# Changing a minibinder against an HxlR family regulator

The starting design was a helical minibinder of 72 residues, aimed at an HxlR family transcriptional regulator from Paenibacillus. Every structure and outcome described here was computed, and none was measured.

Target sequence: MTTAKSSNNYIPKTPLTIECNVEKTLEVLGGKWAFLVLRELFDGTQRFGALQRKITNVSPRALTSTLRHLEEHGVLERHVFPTVPVTVEYSLTPKGEDLHQILKEMKLWSAKWT

Starting binder sequence: MPEPTPRDREAFRRFLAAIDSPDEVFLEALKEFIVRMLAKKWRDATPEERRRFLERYEGFGVTEEDFERALQ

Folding the sequences together gives this model.
């Protein structure tokens, strides 16, 4: 009776470069629409229709796929409220907000030192 | 580990500066940054590896022409 399964596929890369970190981030994001979704969510919780209106030329299918992908990778979460009609909202997780803070710090550093 | 060139740093800076720009400007800056990040790997890649790069970054709109332009 052994139910313990240790599946540790993560192996820390040392040393890491900015190039390696960016590639890992791109894998989590999955495509260009993810960046635009994240950027809108940096301003707070959004509904599907709002995202679609704010993101130029994204199709509902592409947006749905992007939101699902980001949810699966723990970057955003979906909240369903029992209103009539049902309300669905998307917001950043702590993981997603960390990306926001990293970009803000990089912009500040770049502005100061370049 | 390749050292970033002045062009690489400029592409990164433009990407960061574009985060508040209109969608099309931001996405173009993002694509340029990705292409610069991978340019040396592309240059040294076999045809099979190049095909894998294009597949991996298809969602970002990266094309063979983008790499060729970056290596000029």
């Amino acid at each position: 009776m052994t139910t313990a399964k240790s599946s540790n596929n993560y192996i820390p890369k040392t040393p890491l470069t900015i190039e390696c970190n960016v590639e890992k981030t791109l894998e989590v994001l999955g495509g260009k629409w993810a960046f635009l979704v994240l950027r809108e969510l940096f301003d707070g919780t959004q509904r599907f229709g709002a995202l679609q209106r704010k993101i130029t030329n994204v199709s509902p299918r592409a947006l749905t796929s992007t939101l699902r992908h980001l949810e699966e990778h723990g970057v955003l979460e979906r909240h369903v409220f029992p209103t009539v009609p049902v309300t669905v909202e998307y917001s950043l997780t702590p993981k997603g907000e960390d990306l926001h803070q990293i970009l803000k710090e990089m912009k500040l550093w770049s502005a100061k030192w370049t | 580990m390749p050292e970033p060139t002045p062009r690489d740093r400029e592409a990164f800076r433009r990407f960061l500066a574009a985060i508040d720009s209109p969608d099309e400007v931001f996405l173009e800056a993002l694509k340029e940054f990705i292409v610069r990040m991978l340019a040396k790997k592309w240059r040294d890649a076999t045809p099979e590896e190049r095909r894998r790069f294009l597949e991996r970054y298809e969602g970002f709109g990266v094309t063979e022409e983008d790499f060729e332009r970056a290596l000029q």

Three binder helices met the target. On helix 1, Phe12 and Leu16 rested against target Met106, and the following loop reached target Lys107 and Arg39. Helix 2 laid a row of hydrophobic side chains across target Leu36, Phe35, Leu26 and Val22, with a salt bridge at each end. Helix 3 sat beside the target loop containing Gly30 and Gly31.

Each variant was built from the working design, meaning the best one so far, and compared with it. All changes were to the binder.

## Ser21 to Glu, Phe26 to Asn, Tyr57 to Arg

The backbone of loop residue Ser21 hydrogen-bonded to target Arg39. Phe26 in helix 2 lay against target Phe35 and Leu36, and Tyr57 in helix 3 against target Leu26.

The variant ranked worse and had no reliable pose. Replacing two aromatic rings with polar groups probably cost hydrophobic packing, though the three effects could not be separated.

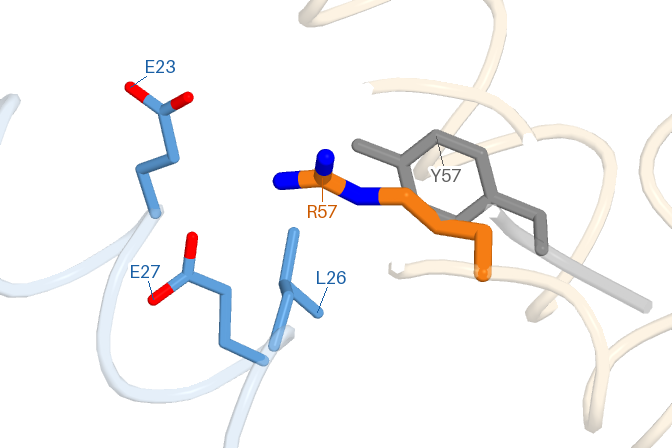
Tyr57 to Arg near target Glu23, Leu26 and Glu27, with the old side chain gray, the new one orange and the target's residues blue. In every panel, a dashed line is a polar contact in that particular model; some don't hold up in repeat predictions, and the text doesn't count them.

## Gly59 to Met

Gly59, in helix 3, formed a backbone-to-backbone hydrogen bond with target Lys32.

The calculation disfavored methionine, and the binder's placement became uncertain. Glycine lets two backbones approach closely, so there may have been no room for a side chain.

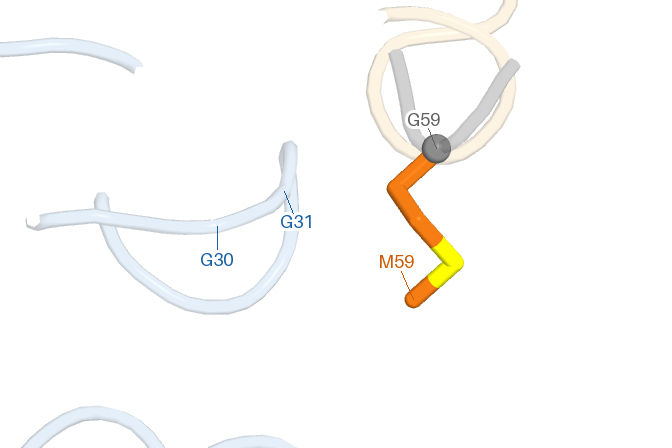
Gly59 to Met beside target Gly30 and Gly31.

## Leu38 to Arg

Leu38, late in helix 2, leaned on target Glu23.

Arginine ranked worse. It might have been expected to pair with the glutamate, but no dependable pose emerged. Perhaps the position needed hydrophobic bulk more than another positive charge.

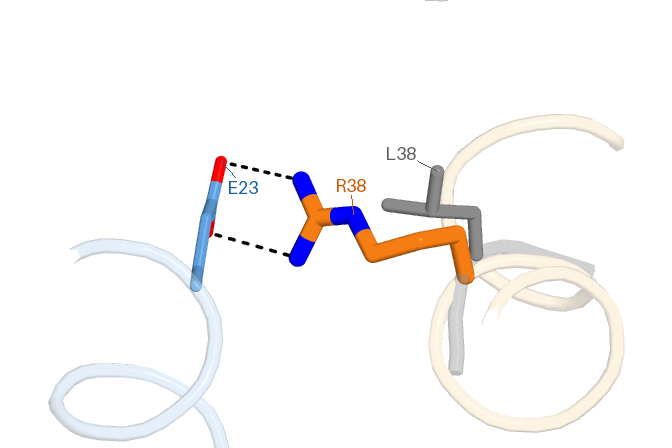
Leu38 to Arg next to target Glu23.

## Phe33 to Glu

Phe33, midway along helix 2, covered target Val22.

The ranking hardly moved, and the change was not kept. The glutamate found no lasting partner and the binder shifted. The ring's contact appeared dispensable, although the altered pose complicated that reading.

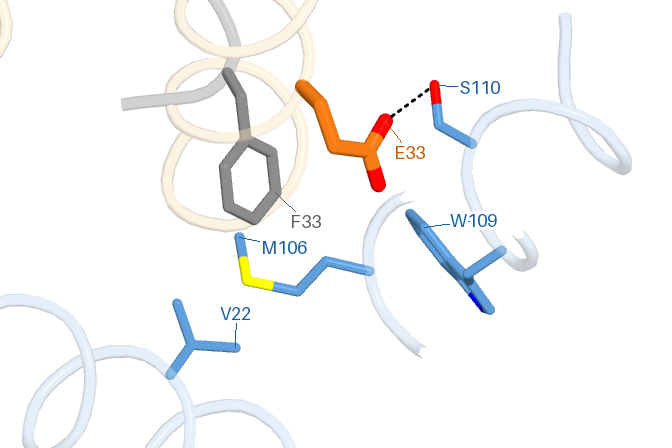
Phe33 to Glu with target Val22, Met106, Trp109 and Ser110.

## Leu38 to Ile

This change gave the leucine against target Glu23 a differently branched side chain of the same size.

It ranked about level, so leucine stayed. Hydrophobic character may explain why isoleucine fared better than arginine, but its pose was also too uncertain to interpret.

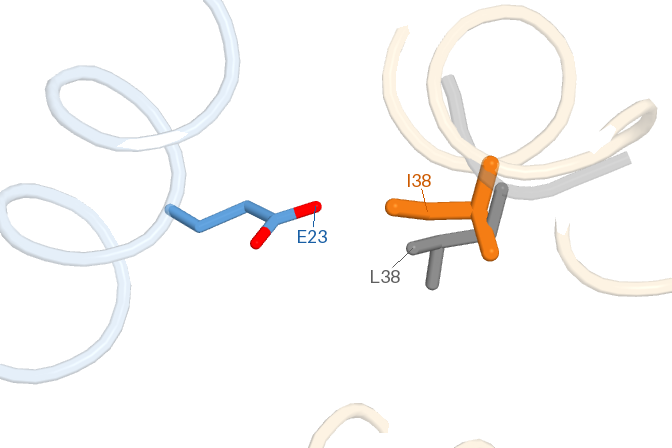
Leu38 to Ile next to target Glu23.

## Pro2 to Leu

Pro2, in the binder's N-terminal tail, only grazed target Glu19.

The calculation showed no real preference, and proline remained. Leucine made no persistent contact. Elsewhere, binder Arg56 gained a salt bridge to target Glu27 while binder Met37 left target Glu19, with no evident net benefit.

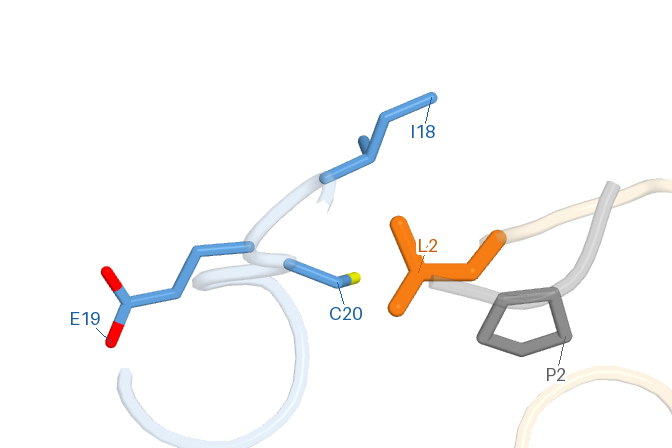
Pro2 to Leu near target Ile18, Glu19 and Cys20, with the old binder laid onto the new pose.

## Met1 to Glu, Glu24 to Lys, Tyr57 to Trp

Met1 had no stable contact, Glu24 in helix 2 brushed target Asn57, and binder Tyr57 rested on target Leu26.

Together these were disfavored, leaving no trustworthy pose. Both variants that replaced Tyr57 had now ranked worse, which suggested a particular fit for tyrosine, but each included other changes.

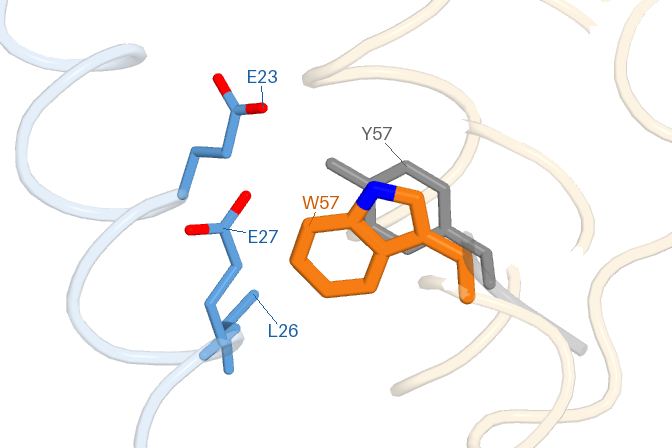
Tyr57 to Trp near target Glu23, Leu26 and Glu27.

## Phe60 to Tyr

Phe60, in helix 3, nestled among target Leu26, Gly30, Gly31, Lys32 and Phe35.

Tyrosine was favored by the calculation and entered the working design. It preserved that packing and added hydrogen bonds to the backbone of target Leu26 and Gly31. The likely advantage was a hydroxyl that could satisfy exposed backbone groups while the ring stayed in place.

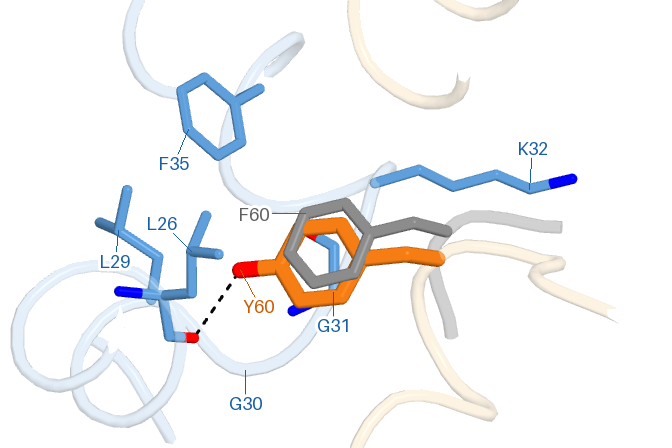
Phe60 to Tyr among target Leu26, Leu29, Gly30, Gly31, Lys32 and Phe35.

## Met1 to Pro, Ser21 to Lys, Leu27 to Ala

Met1 lacked a regular partner, and the Ser21 backbone bonded to target Arg39. Leu27, in helix 2, packed against target Lys32 and Leu36.

This combination ranked worse. Pro1, Lys21 and Ala27 made only glancing contacts, with target Leu16, Arg39 and Lys32 respectively. Binder Leu38 and Lys41 lost their packing on target Glu23, although binder Phe15 and Met37 gained contacts. A gap left by the small alanine was one plausible cause.

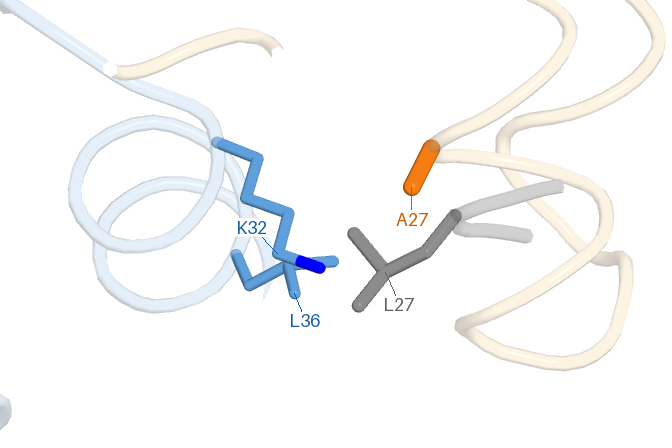
Leu27 to Ala facing target Lys32 and Leu36.

## Asp23 to Gln

Asp23, at the start of helix 2, formed a salt bridge with target Arg39. It also touched target Leu36 and hydrogen-bonded to target Thr56, including its backbone.

Glutamine ranked better and was carried forward. It gave up the salt bridge but kept the Thr56 backbone bond, and packed against target Ile55 as well as Leu36 and Thr56. Binder Phe15 and Leu16 gained packing, while Tyr60 lost its contact with target Lys32. A longer, neutral side chain may have suited this partly hydrophobic spot better than a charge.

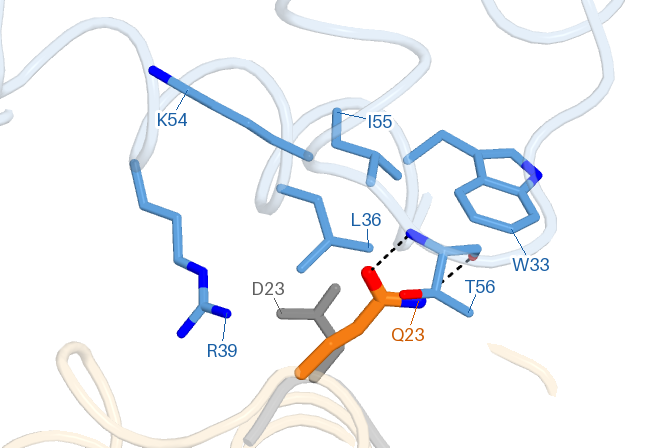
Asp23 to Gln with target Trp33, Leu36, Arg39, Lys54, Ile55 and Thr56.

## Ile19 to Phe, Met37 to Leu, Glu68 to Asp

Ile19, in helix 1, touched target Leu103 and bonded through its backbone to target Arg39. Met37 in helix 2 lay across target Val22 and Glu23, while Glu68 in helix 4 had no consistent contact.

The result was essentially a tie, and none of the changes was kept. Phe19 retained the old contacts and added packing on target Arg39 and Phe42. Leu37 reached only target Val22, and Asp68 stayed unengaged. Gains and losses may have cancelled.

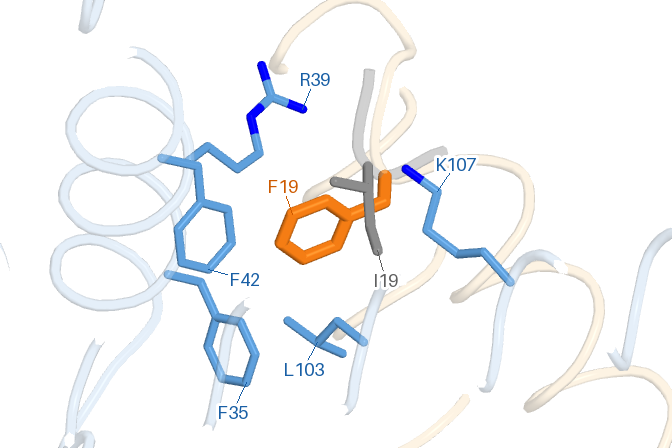
Ile19 to Phe among target Phe35, Arg39, Phe42, Leu103 and Lys107.

## Ser21 to Ala, Lys41 to Thr, Arg56 to Ala

Ser21 supplied its backbone bond to target Arg39. Lys41 in helix 2 formed a salt bridge with target Glu23, and Arg56 in helix 3 lightly touched target Glu27.

The calculation disfavored the set. Ala21 kept the backbone bond, but Thr41 and Ala56 lost touch with the target, and binder Leu16 slipped off target Lys107. Removing two positive charges from beside an acidic patch was the likeliest explanation.

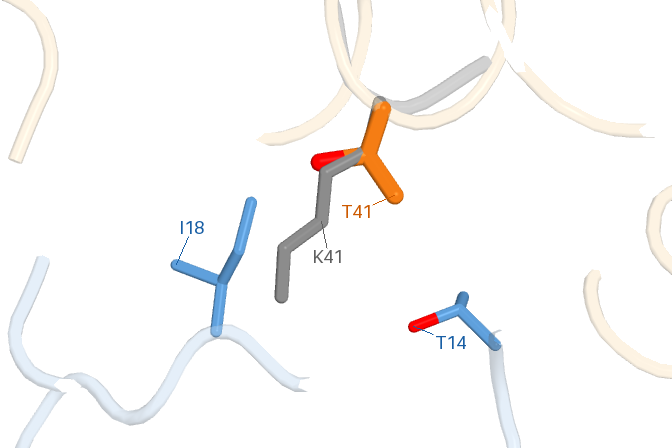
Lys41 to Thr with target Thr14 and Ile18, the old binder laid onto the new pose.

## Ile34 to Val, Met37 to Leu, Arg56 to Lys

Ile34, in helix 2, sat on target Leu26. Met37 spanned target Val22 and Glu23, and Arg56 just reached target Glu27.

This variant ranked better and became the working design. Val34 and Leu37 held the same partners, while Lys56 packed against target Glu27 and formed a salt bridge with it. Binder Leu30 gained contact with target Lys32, and Ile19 left target Leu103. The charge pair may have helped, but Arg56 had made one in the Pro2 variant without benefit, and no single change could be credited.

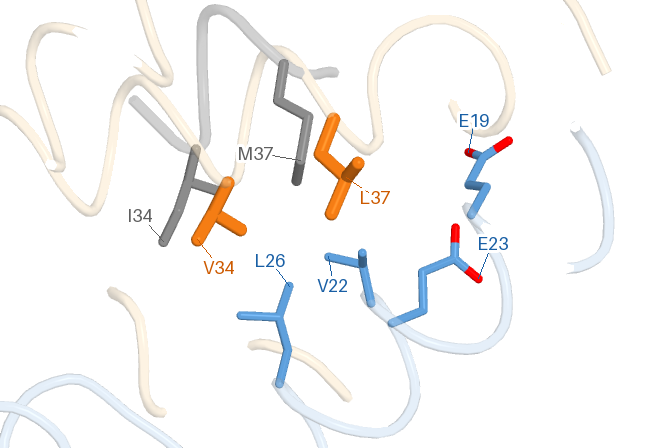
Met37 to Leu and Ile34 to Val against target Glu19, Val22, Glu23 and Leu26.

## Lys40 to Ser

Lys40, in helix 2, had no sustained contact with the target.

Serine ranked neither better nor worse and was dropped. It made no contact either, consistent with a position outside the interface.

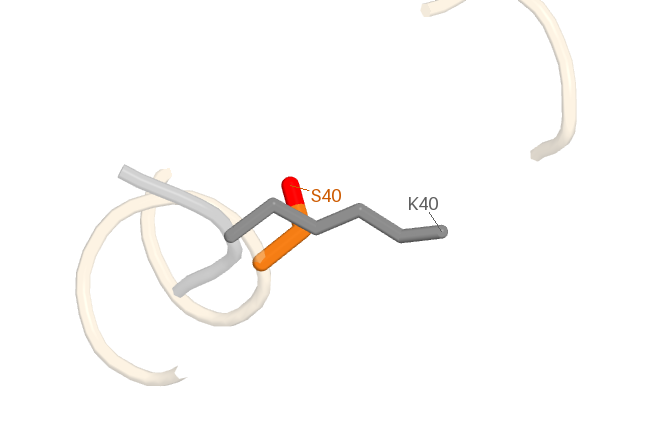
Lys40 to Ser, with no target residue close enough to draw.

## Glu3 to Pro, Leu27 to Ala, Tyr60 to Phe

Glu3, in the tail, skimmed target Asn8, and Leu27 packed on target Lys32 and Leu36. Tyr60 sat against the target's glycine loop, bonded to the backbone of target Leu26.

The variant ranked far worse. Pro3 had no steady partner, Ala27 scarcely reached target Lys32, and Phe60 kept the packing without the hydrogen bond. Binder Phe26 also lost contact with target Arg39. The earlier preference for tyrosine suggested the missing hydroxyl mattered, and the shortened side chain at 27 may have added to the cost.

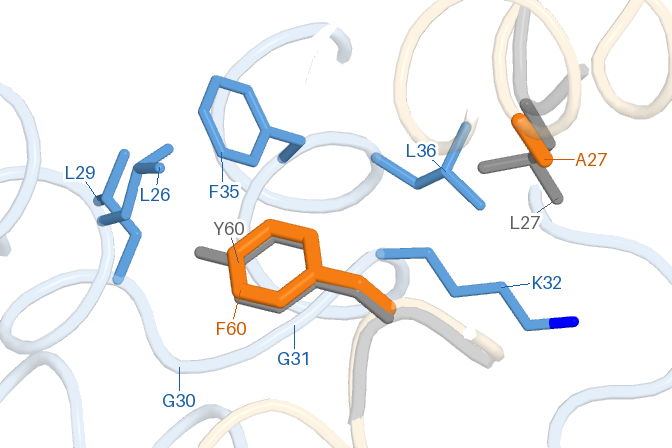
Tyr60 to Phe and Leu27 to Ala with target Leu26, Leu29, Gly30, Gly31, Lys32, Phe35 and Leu36.

## Ser21 to Lys

Ser21, whose backbone bonded to target Arg39, was now changed alone.

The ranking stayed about the same, and serine was retained. Lysine preserved the bond, and binder Tyr60 regained one to the backbone of target Gly31. A backbone contact can tolerate different side chains, so lysine seemed less likely to have caused the earlier setback with Pro1 and Ala27.

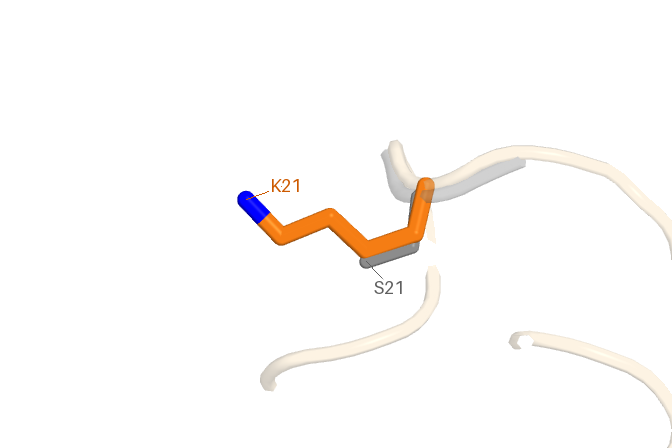
Ser21 to Lys, with no target residue near enough to show.

## Leu27 to Val

Here the leucine against target Lys32 and Leu36 was shortened by one carbon.

Valine came out roughly even and was not adopted. It still reached both partners, as alanine had not, suggesting that a medium hydrophobic side chain was enough.

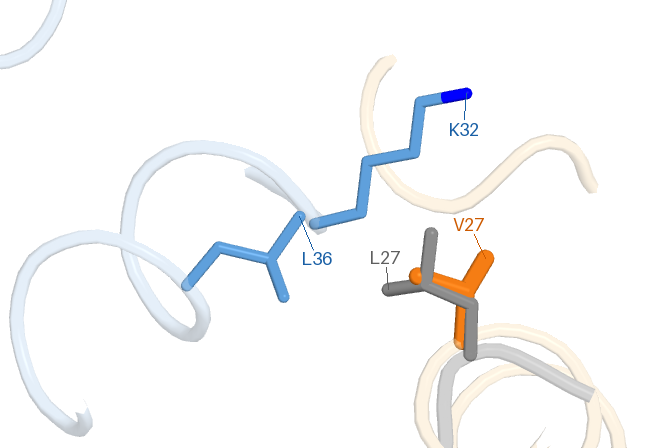
Leu27 to Val facing target Lys32 and Leu36.

## Phe67 to Tyr

Phe67, in helix 4, made no lasting contact with the target.

The calculation was indifferent, so phenylalanine stayed. Tyrosine also made no contact, and its hydroxyl presumably had no target partner within reach.

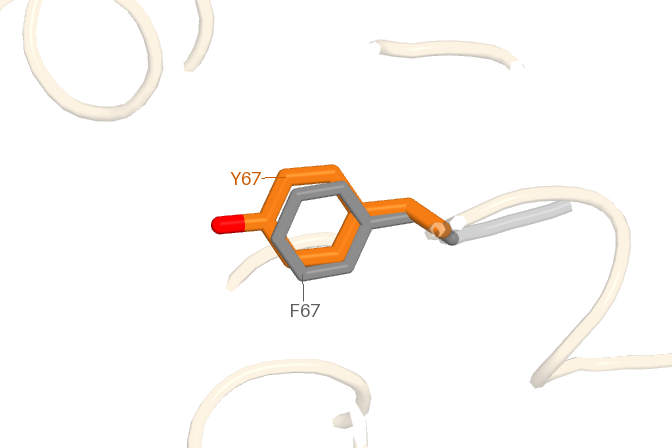
Phe67 to Tyr, with no target residue close enough to appear.

## The final design

The best design combined Asp23 to Gln, Ile34 to Val, Met37 to Leu, Arg56 to Lys and Phe60 to Tyr. It ranked far better than the start, and its interface was predicted with confidence.

Final binder sequence: MPEPTPRDREAFRRFLAAIDSPQEVFLEALKEFVVRLLAKKWRDATPEERRRFLEKYEGYGVTEEDFERALQ

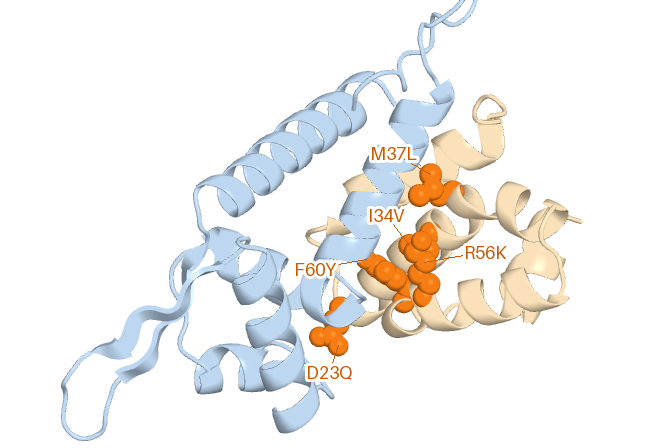
The final complex, with the target pale blue, the binder pale orange and the side chains that differ from the start as orange spheres.

## What this target wants from a binder

The predictions favored a hydrophobic center. Binder Phe15, Phe26, Leu27 and Leu30 covered the patch around target Phe35 and Leu36, while Val34, Leu37 and Tyr57 covered target Leu26 and Val22. Phe12 and Leu16 extended the surface to target Met106.

The clearest preferences were for side chains that both packed and hydrogen-bonded to target backbone: tyrosine at binder position 60 and glutamine at 23. Around the rim, the best model paired binder Lys41 and Lys56 with target Glu23 and Glu27, and binder Asp20 with target Lys107. Binder positions 19, 21 and 59 contributed backbone bonds.

The calculations argued against methionine in place of binder Gly59 and arginine in place of Leu38. Less directly, since the changes came in groups, they also argued against shrinking Leu27 to alanine, replacing Phe26 or Tyr57, and removing the positive charges at 41 and 56.